Refining a nanobody against a rose pentatricopeptide protein

The target is a putative pentatricopeptide protein from Rosa, possibly a single domain of it: MKGFSSIMGSEEDVFIGNSLIHFYAECGDLDYARKLFDEMLERNTVSWTSLICGYDSRNMRKEAVSLFFEMVATGIKPNSVTMVCVISACAKLKDVALSERACVYMITTLVPKIQNKIKFV

The starting binder is a nanobody: QVQLQESGGGLVQAGGSLRLSCAASGITLSTNAGAWYRQTPGKQRERIAIILVFDFTRYVDSVKGRFTISRDDAKNTMYLQMNSLIPEDTAVYYCNLYKFTEDGTENFWGRGTQVTVSS

The predicted pose of the binder on its target:
Amino acid sequence: MKGFSSIMGSEEDVFIGNSLIHFYAECGDLDYARKLFDEMLERNTVSWTSLICGYDSRNMRKEAVSLFFEMVATGIKPNSVTMVCVISACAKLKDVALSERACVYMITTLVPKIQNKIKFV
Amino acid sequence: QVQLQESGGGLVQAGGSLRLSCAASGITLSTNAGAWYRQTPGKQRERIAIILVFDFTRYVDSVKGRFTISRDDAKNTMYLQMNSLIPEDTAVYYCNLYKFTEDGTENFWGRGTQVTVSS
């Protein structure tokens, strides 16, 4: 990834980087997926969502939630896929206060688009 | 109302250490995210360290291994331990809290504290 990212800084680089993050997350190599994420020159909502959902699917729930809050703090807007993974992770952590804050954020930013599609466990 | 007060800045020789403090009132640090930013004249503020839920931390490469962000829930205070300081670390340092609310994310800023590293 490093040499790949340093050669190209275009939308193709972000698309390829996102695809690799997804691939390694699906393979269970989340350390490498995170390394790729960290080495990208540019990141978009898909970059963040791929890693967040990768953490959630591999039961690294605290990491998924923490990365979501970093995403928001950085100013990157979550999408509906992001929120499904975050709510799933929050529910599995059994942290009611944290789950409520994630839901509040979803309501204030994404509610018209995703509320009916998210199963809140 | 939320107030953030930085302290601990000053003049230090290269290789030295400082610990910055950010005392918060009107907001609970342990359930929110906090960060340290720095700014040199003519440049935009740069986030150099962030502490997140579950105490996950991230740093920009230029400070990794030298700076440590932390917080003390009992004192409602966030810290930045700065070791092995170099002249390039000279800047105004700001604490920042991210509050996640029904209306989105609110940001709160301290007034800043000057850190000057002499060679």

The site is mostly helical and mixes nonpolar, polar and charged side chains. Numbering runs sequentially along each chain, not by an antibody scheme. All structures and binding verdicts here are computed, not measured. Each variant makes replacements in the incumbent, the best binder so far.

Problem. In the binder's CDR2, F54 rests on target K62, V65 and L93, while G104 in CDR3 has no steady partner. Do F54->G and G104->N reduce predicted affinity?

Solution. Yes, sharply, and the incumbent stays. No reliable pose emerges. Glycine removes the whole ring, a likely cost, though G104->N may contribute.

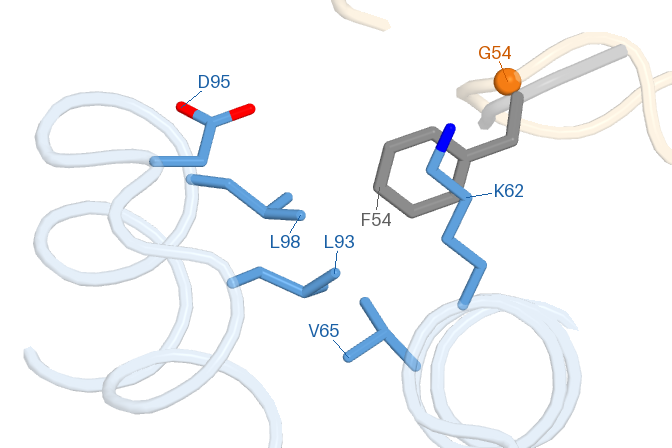
F54->G laid onto the incumbent's pose near target K62, V65 and L93, with the old side chain gray, the new orange and target residues blue. Each close-up shows one of several predicted models, with close polar atoms joined by dashes; the text counts only contacts that most of the models share.

Problem. In CDR3, binder Y98 lies against target A73, and D103 makes no lasting contact. Quick question: do Y98->Q and D103->N improve modelled binding?

Solution. No, it worsens, and neither is kept. The placement becomes uncertain. Flexible, polar glutamine may cover a nonpolar spot less well than a ring.

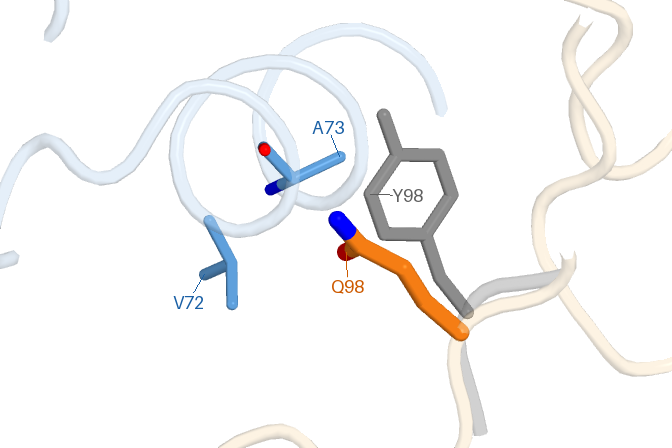
Y98->Q laid onto the incumbent's pose near target V72 and A73.

Problem. In CDR2, binder I50 grazes target A73, and F56 lies across target K62, E63 and S66. Judge the variant with I50->Y and F56->R: does predicted binding drop?

Solution. Yes, steeply, so it is discarded. With no dependable pose, the cause is unclear. Tyrosine might crowd the interface, or arginine might be repelled by target K62.

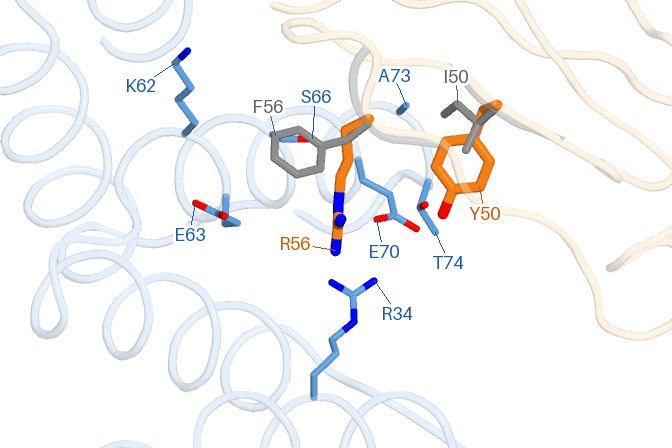
F56->R and I50->Y laid onto the incumbent's pose near target K62, E63, S66 and A73.

Problem. Binder F100 in CDR3 contacts target F69 and V72, and binder G104 has no steady partner. Do F100->L and G104->M hurt expected binding?

Solution. No, it is essentially unchanged, and the incumbent stays. The pose shifts: leucine meets target F68, F69, R101 and Y105, methionine brushes target Y105, and binder N32 gains a hydrogen bond to target R101. Another sizeable nonpolar side chain seems tolerable at 100.

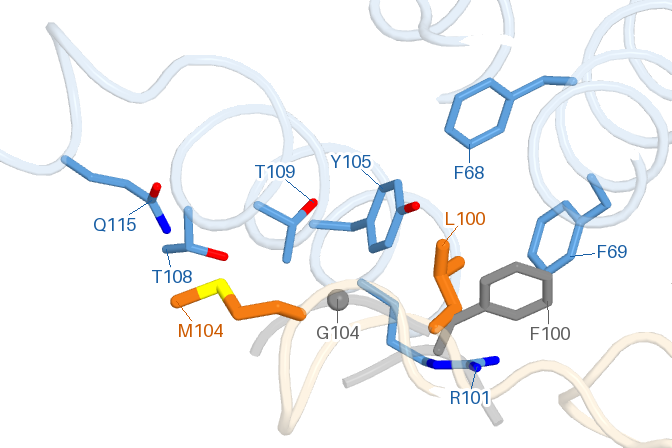
F100->L and G104->M near target F68, F69, R101 and Y105.

Problem. Binder R58 in CDR2 forms salt bridges with target D38 and E70 and lies against the like-charged target R34. Binder F100 touches target F69 and V72. Do R58->A and F100->T reduce predicted affinity?

Solution. Yes, greatly, and both are dropped. The model finds no convincing pose. Losing the salt bridges or the nonpolar bulk could each explain it.

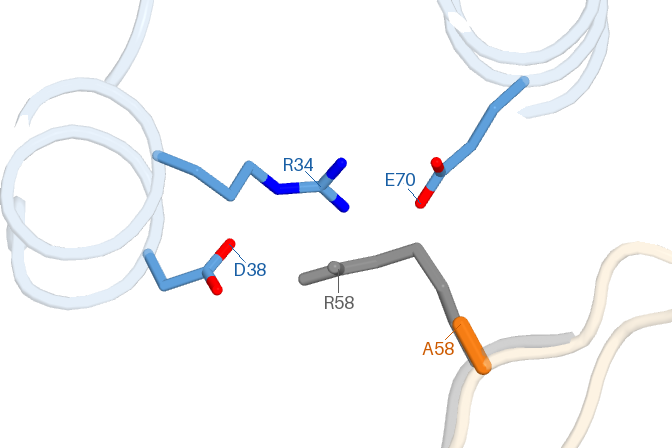
R58->A laid onto the incumbent's pose near target R34, D38 and E70.

Problem. Binder V53 in CDR2 sits on target V65 and F69, and binder R58 pairs with target D38 and E70. Quick question: do V53->F and R58->G improve computed binding?

Solution. No, it is far worse, and the incumbent stands. No pose is trustworthy. The salt bridges are again impossible, and phenylalanine may be too large for valine's place.

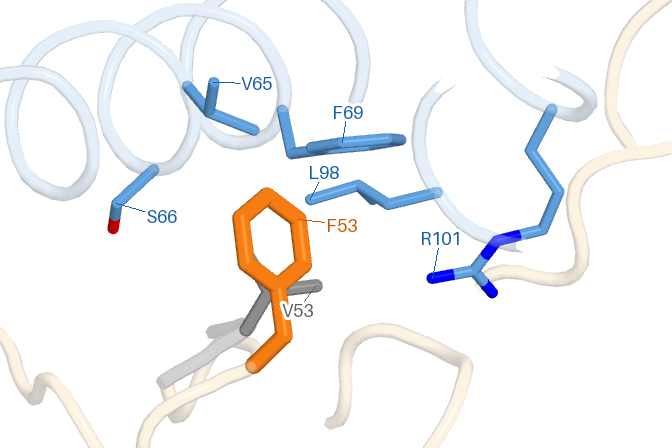
V53->F laid onto the incumbent's pose near target V65 and F69.

Problem. Binder F54 covers target K62, V65 and L93, while binder D103 has no regular partner. Judge the variant with F54->Y and D103->R: does predicted binding drop?

Solution. No, it holds steady, and neither is adopted. Tyrosine touches target K62 and L98 and hydrogen-bonds to D95, but leaves V65 and L93. Arginine only skims target T108. Gains and losses may cancel.

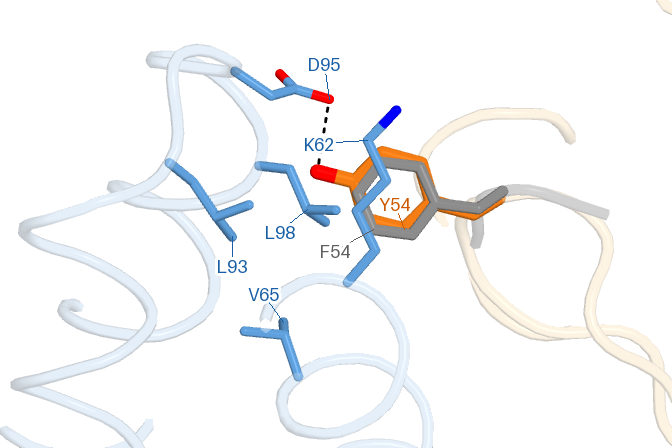
F54->Y near target K62, D95 and L98.

Problem. Binder R58 bridges target D38 and E70, and binder T105 in CDR3 just reaches target V72. Do R58->S and T105->R hurt modelled binding?

Solution. Yes, badly, and both are rejected. No credible pose remains. Every variant lacking R58 has fared very poorly, suggesting that its salt bridges matter, although each carries another replacement.

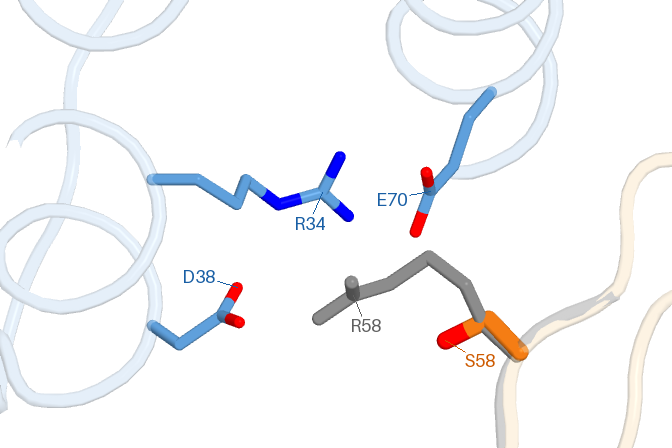
R58->S laid onto the incumbent's pose near target R34, D38 and E70.

Problem. Binder F54 contacts target K62, V65 and L93, and binder Y98 contacts target A73. Do F54->Y and Y98->W reduce predicted affinity?

Solution. No, they raise it, giving a new incumbent. Tyrosine keeps the old contacts, adds target L98 and hydrogen-bonds to target D95. Tryptophan spreads over target F69, V72 and A73, while binder F100 gains target F68, R101 and Y105. Since F54->Y brought no gain alongside D103->R, broader CDR3 packing may be part of the reason.

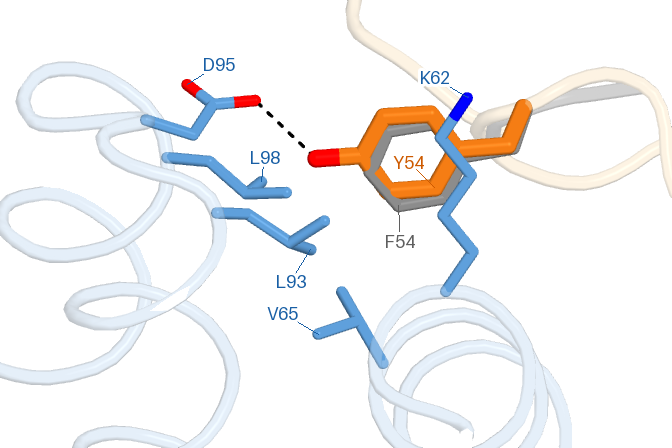
F54->Y near target K62, V65, L93, D95 and L98.

Problem. Binder N32 in CDR1 grazes target R101, and binder V53 now touches target V65, S66 and F69. Quick question: do N32->D and V53->P improve expected binding?

Solution. Yes, it goes up, and both carry forward. Aspartate forms a salt bridge with target R101 and touches F69. Proline rests on target F69 and L98, while binder W98 loses its contact with F69. The charge pair is a plausible reason, and proline may also stiffen the loop.

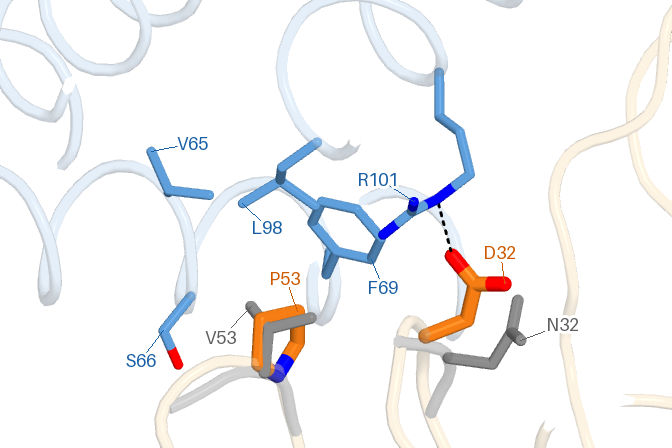
V53->P and N32->D near target F69, L98 and R101.

Problem. Binder T31 in CDR1 makes a backbone hydrogen bond to target R101. Binder Y54 touches target K62, L93 and L98 and bonds to D95. Judge the variant with T31->V and Y54->Q: does computed binding drop?

Solution. Yes, heavily, so the incumbent remains. The pose is unresolved. Valine could in principle keep a backbone bond, which makes the lost ring the likelier cause.

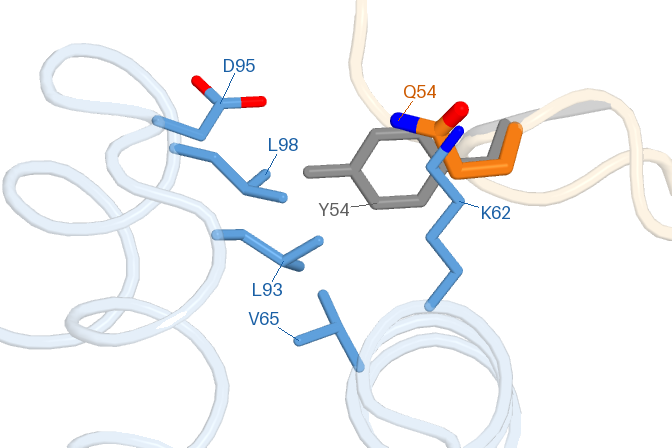
Y54->Q laid onto the incumbent's pose near target K62, L93, D95 and L98.

Problem. Binder F56 lies on target K62, E63 and S66, and binder W98 on target V72 and A73. Do F56->N and W98->F hurt predicted binding?

Solution. No, it barely changes, and the variant is set aside. Asparagine touches only target S66 but hydrogen-bonds to it, perhaps offsetting lost packing. Phenylalanine keeps tryptophan's contacts.

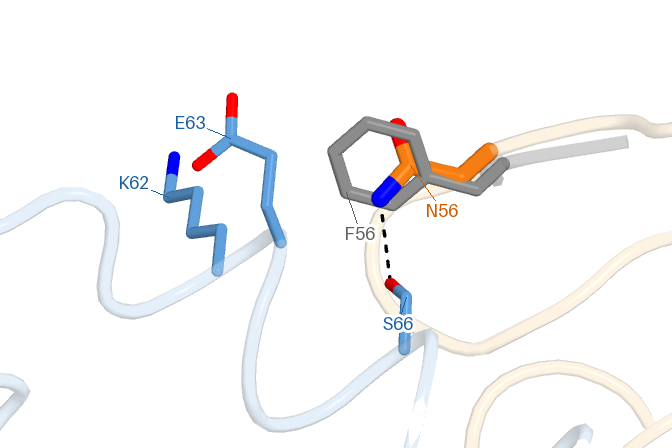
F56->N near target K62, E63 and S66.

Problem. Binder W98 covers target V72 and A73, and binder T105 now leans on target Y105. Do W98->F and T105->V reduce modelled affinity?

Solution. No, they increase it, and this becomes the incumbent. Both keep their partners, while binder R58 loses some packing against target E70, so the contacts do not explain the gain. Valine, shaped like threonine but nonpolar, may suit the target's ring better.

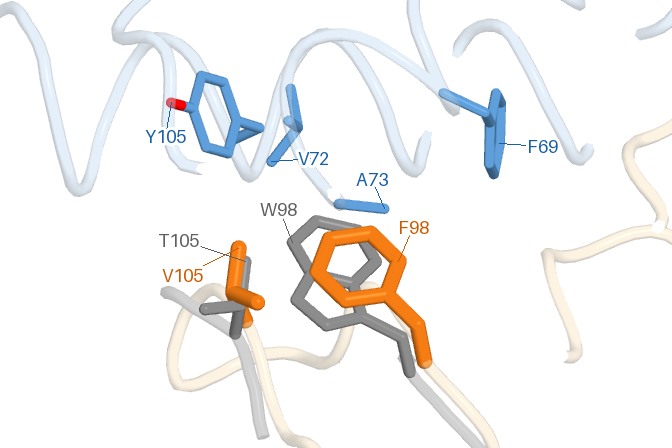
W98->F and T105->V near target V72, A73 and Y105.

Problem. Binder L29 in CDR1 has no steady target contact, and binder E102 in CDR3 brushes target V104 and T108. Quick question: do L29->I and E102->D improve predicted binding?

Solution. No, it stays about the same, and neither is retained. Contacts are unchanged, as might be expected of conservative replacements at the margins.

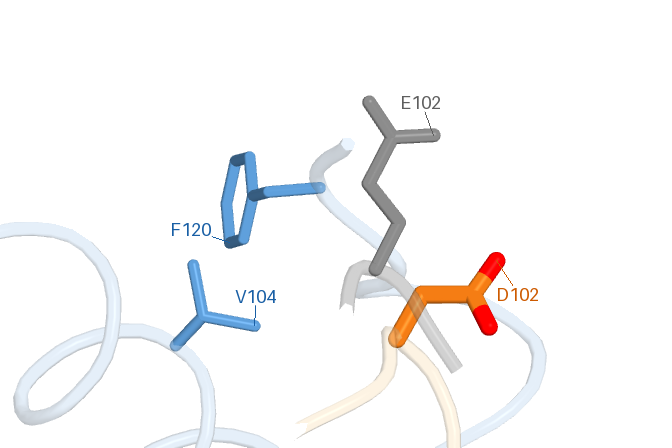
E102->D near target V104.

Problem. Binder F98 rests on target V72 and A73, while its CDR3 neighbor K99 has no lasting partner. Judge the variant with F98->Y and K99->E: does expected binding drop?

Solution. No, it climbs, and both join the incumbent. The restored tyrosine keeps those contacts, packs against target F69 and hydrogen-bonds to its backbone. Binder A33 also reaches F69, and binder T101 gains a backbone hydrogen bond to target T108. The hydroxyl probably helps, though glutamate, still without a partner, could act indirectly.

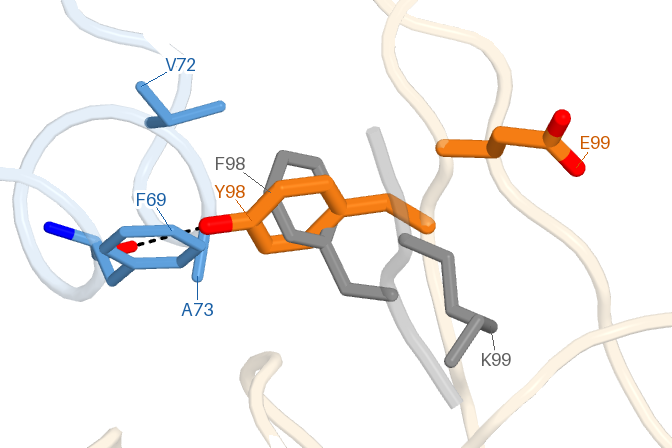
F98->Y and K99->E, with target F69, V72 and A73.

Problem. Binder Y54 touches target K62, V65, L93 and L98 and bonds to D95. Binder T101 has its backbone bond to target T108. Do Y54->W and T101->I hurt computed binding?

Solution. Yes, they hurt it, and the incumbent stays. Tryptophan keeps the packing but not the D95 bond, and isoleucine merely grazes T108. Binder A33 and Y98 also stop packing on target F69. Losing the hydrogen bonds may loosen the fit.

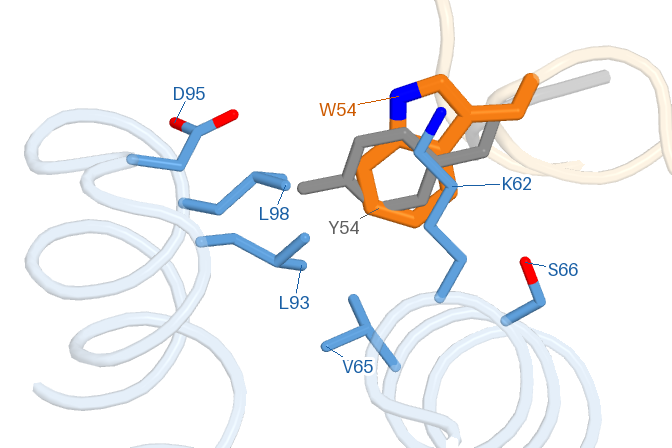
Y54->W near target K62, V65, L93, D95 and L98.

The best design carries N32->D, V53->P, F54->Y, K99->E and T105->V, with position 98 back at tyrosine. Its modelled interface is confident, and it is predicted to bind far better than the start.

Its sequence is: QVQLQESGGGLVQAGGSLRLSCAASGITLSTDAGAWYRQTPGKQRERIAIILPYDFTRYVDSVKGRFTISRDDAKNTMYLQMNSLIPEDTAVYYCNLYEFTEDGVENFWGRGTQVTVSS

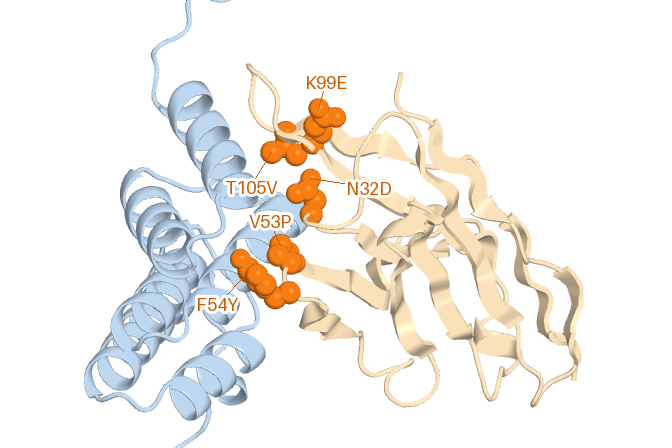
The final complex, with the target pale blue, the binder pale orange and side chains that differ from the start as orange spheres.

Because replacements come in pairs, individual credit is tentative. The predictions favor covering the nonpolar patch around target F69, V72 and A73 with an aromatic residue at binder 98, preferably tyrosine, and a large nonpolar one at 100. Compact proline at binder 53 and valine at 105 fit alongside. Binder 54 suits tyrosine, which packs among target K62, V65, L93 and L98 while bonding to D95.

Around this core, the predictions favor complementary charges: binder R58 for target D38 and E70, and binder D32 for target R101. Binder T31, R47 and T101 add hydrogen bonds to target R101, T74 and T108, respectively. They argue against shortening R58, removing the ring at 54 or putting polar, nonaromatic residues at 98 or 100, and, less firmly, against extra bulk at 50 or 53 and arginine at 56 or 105.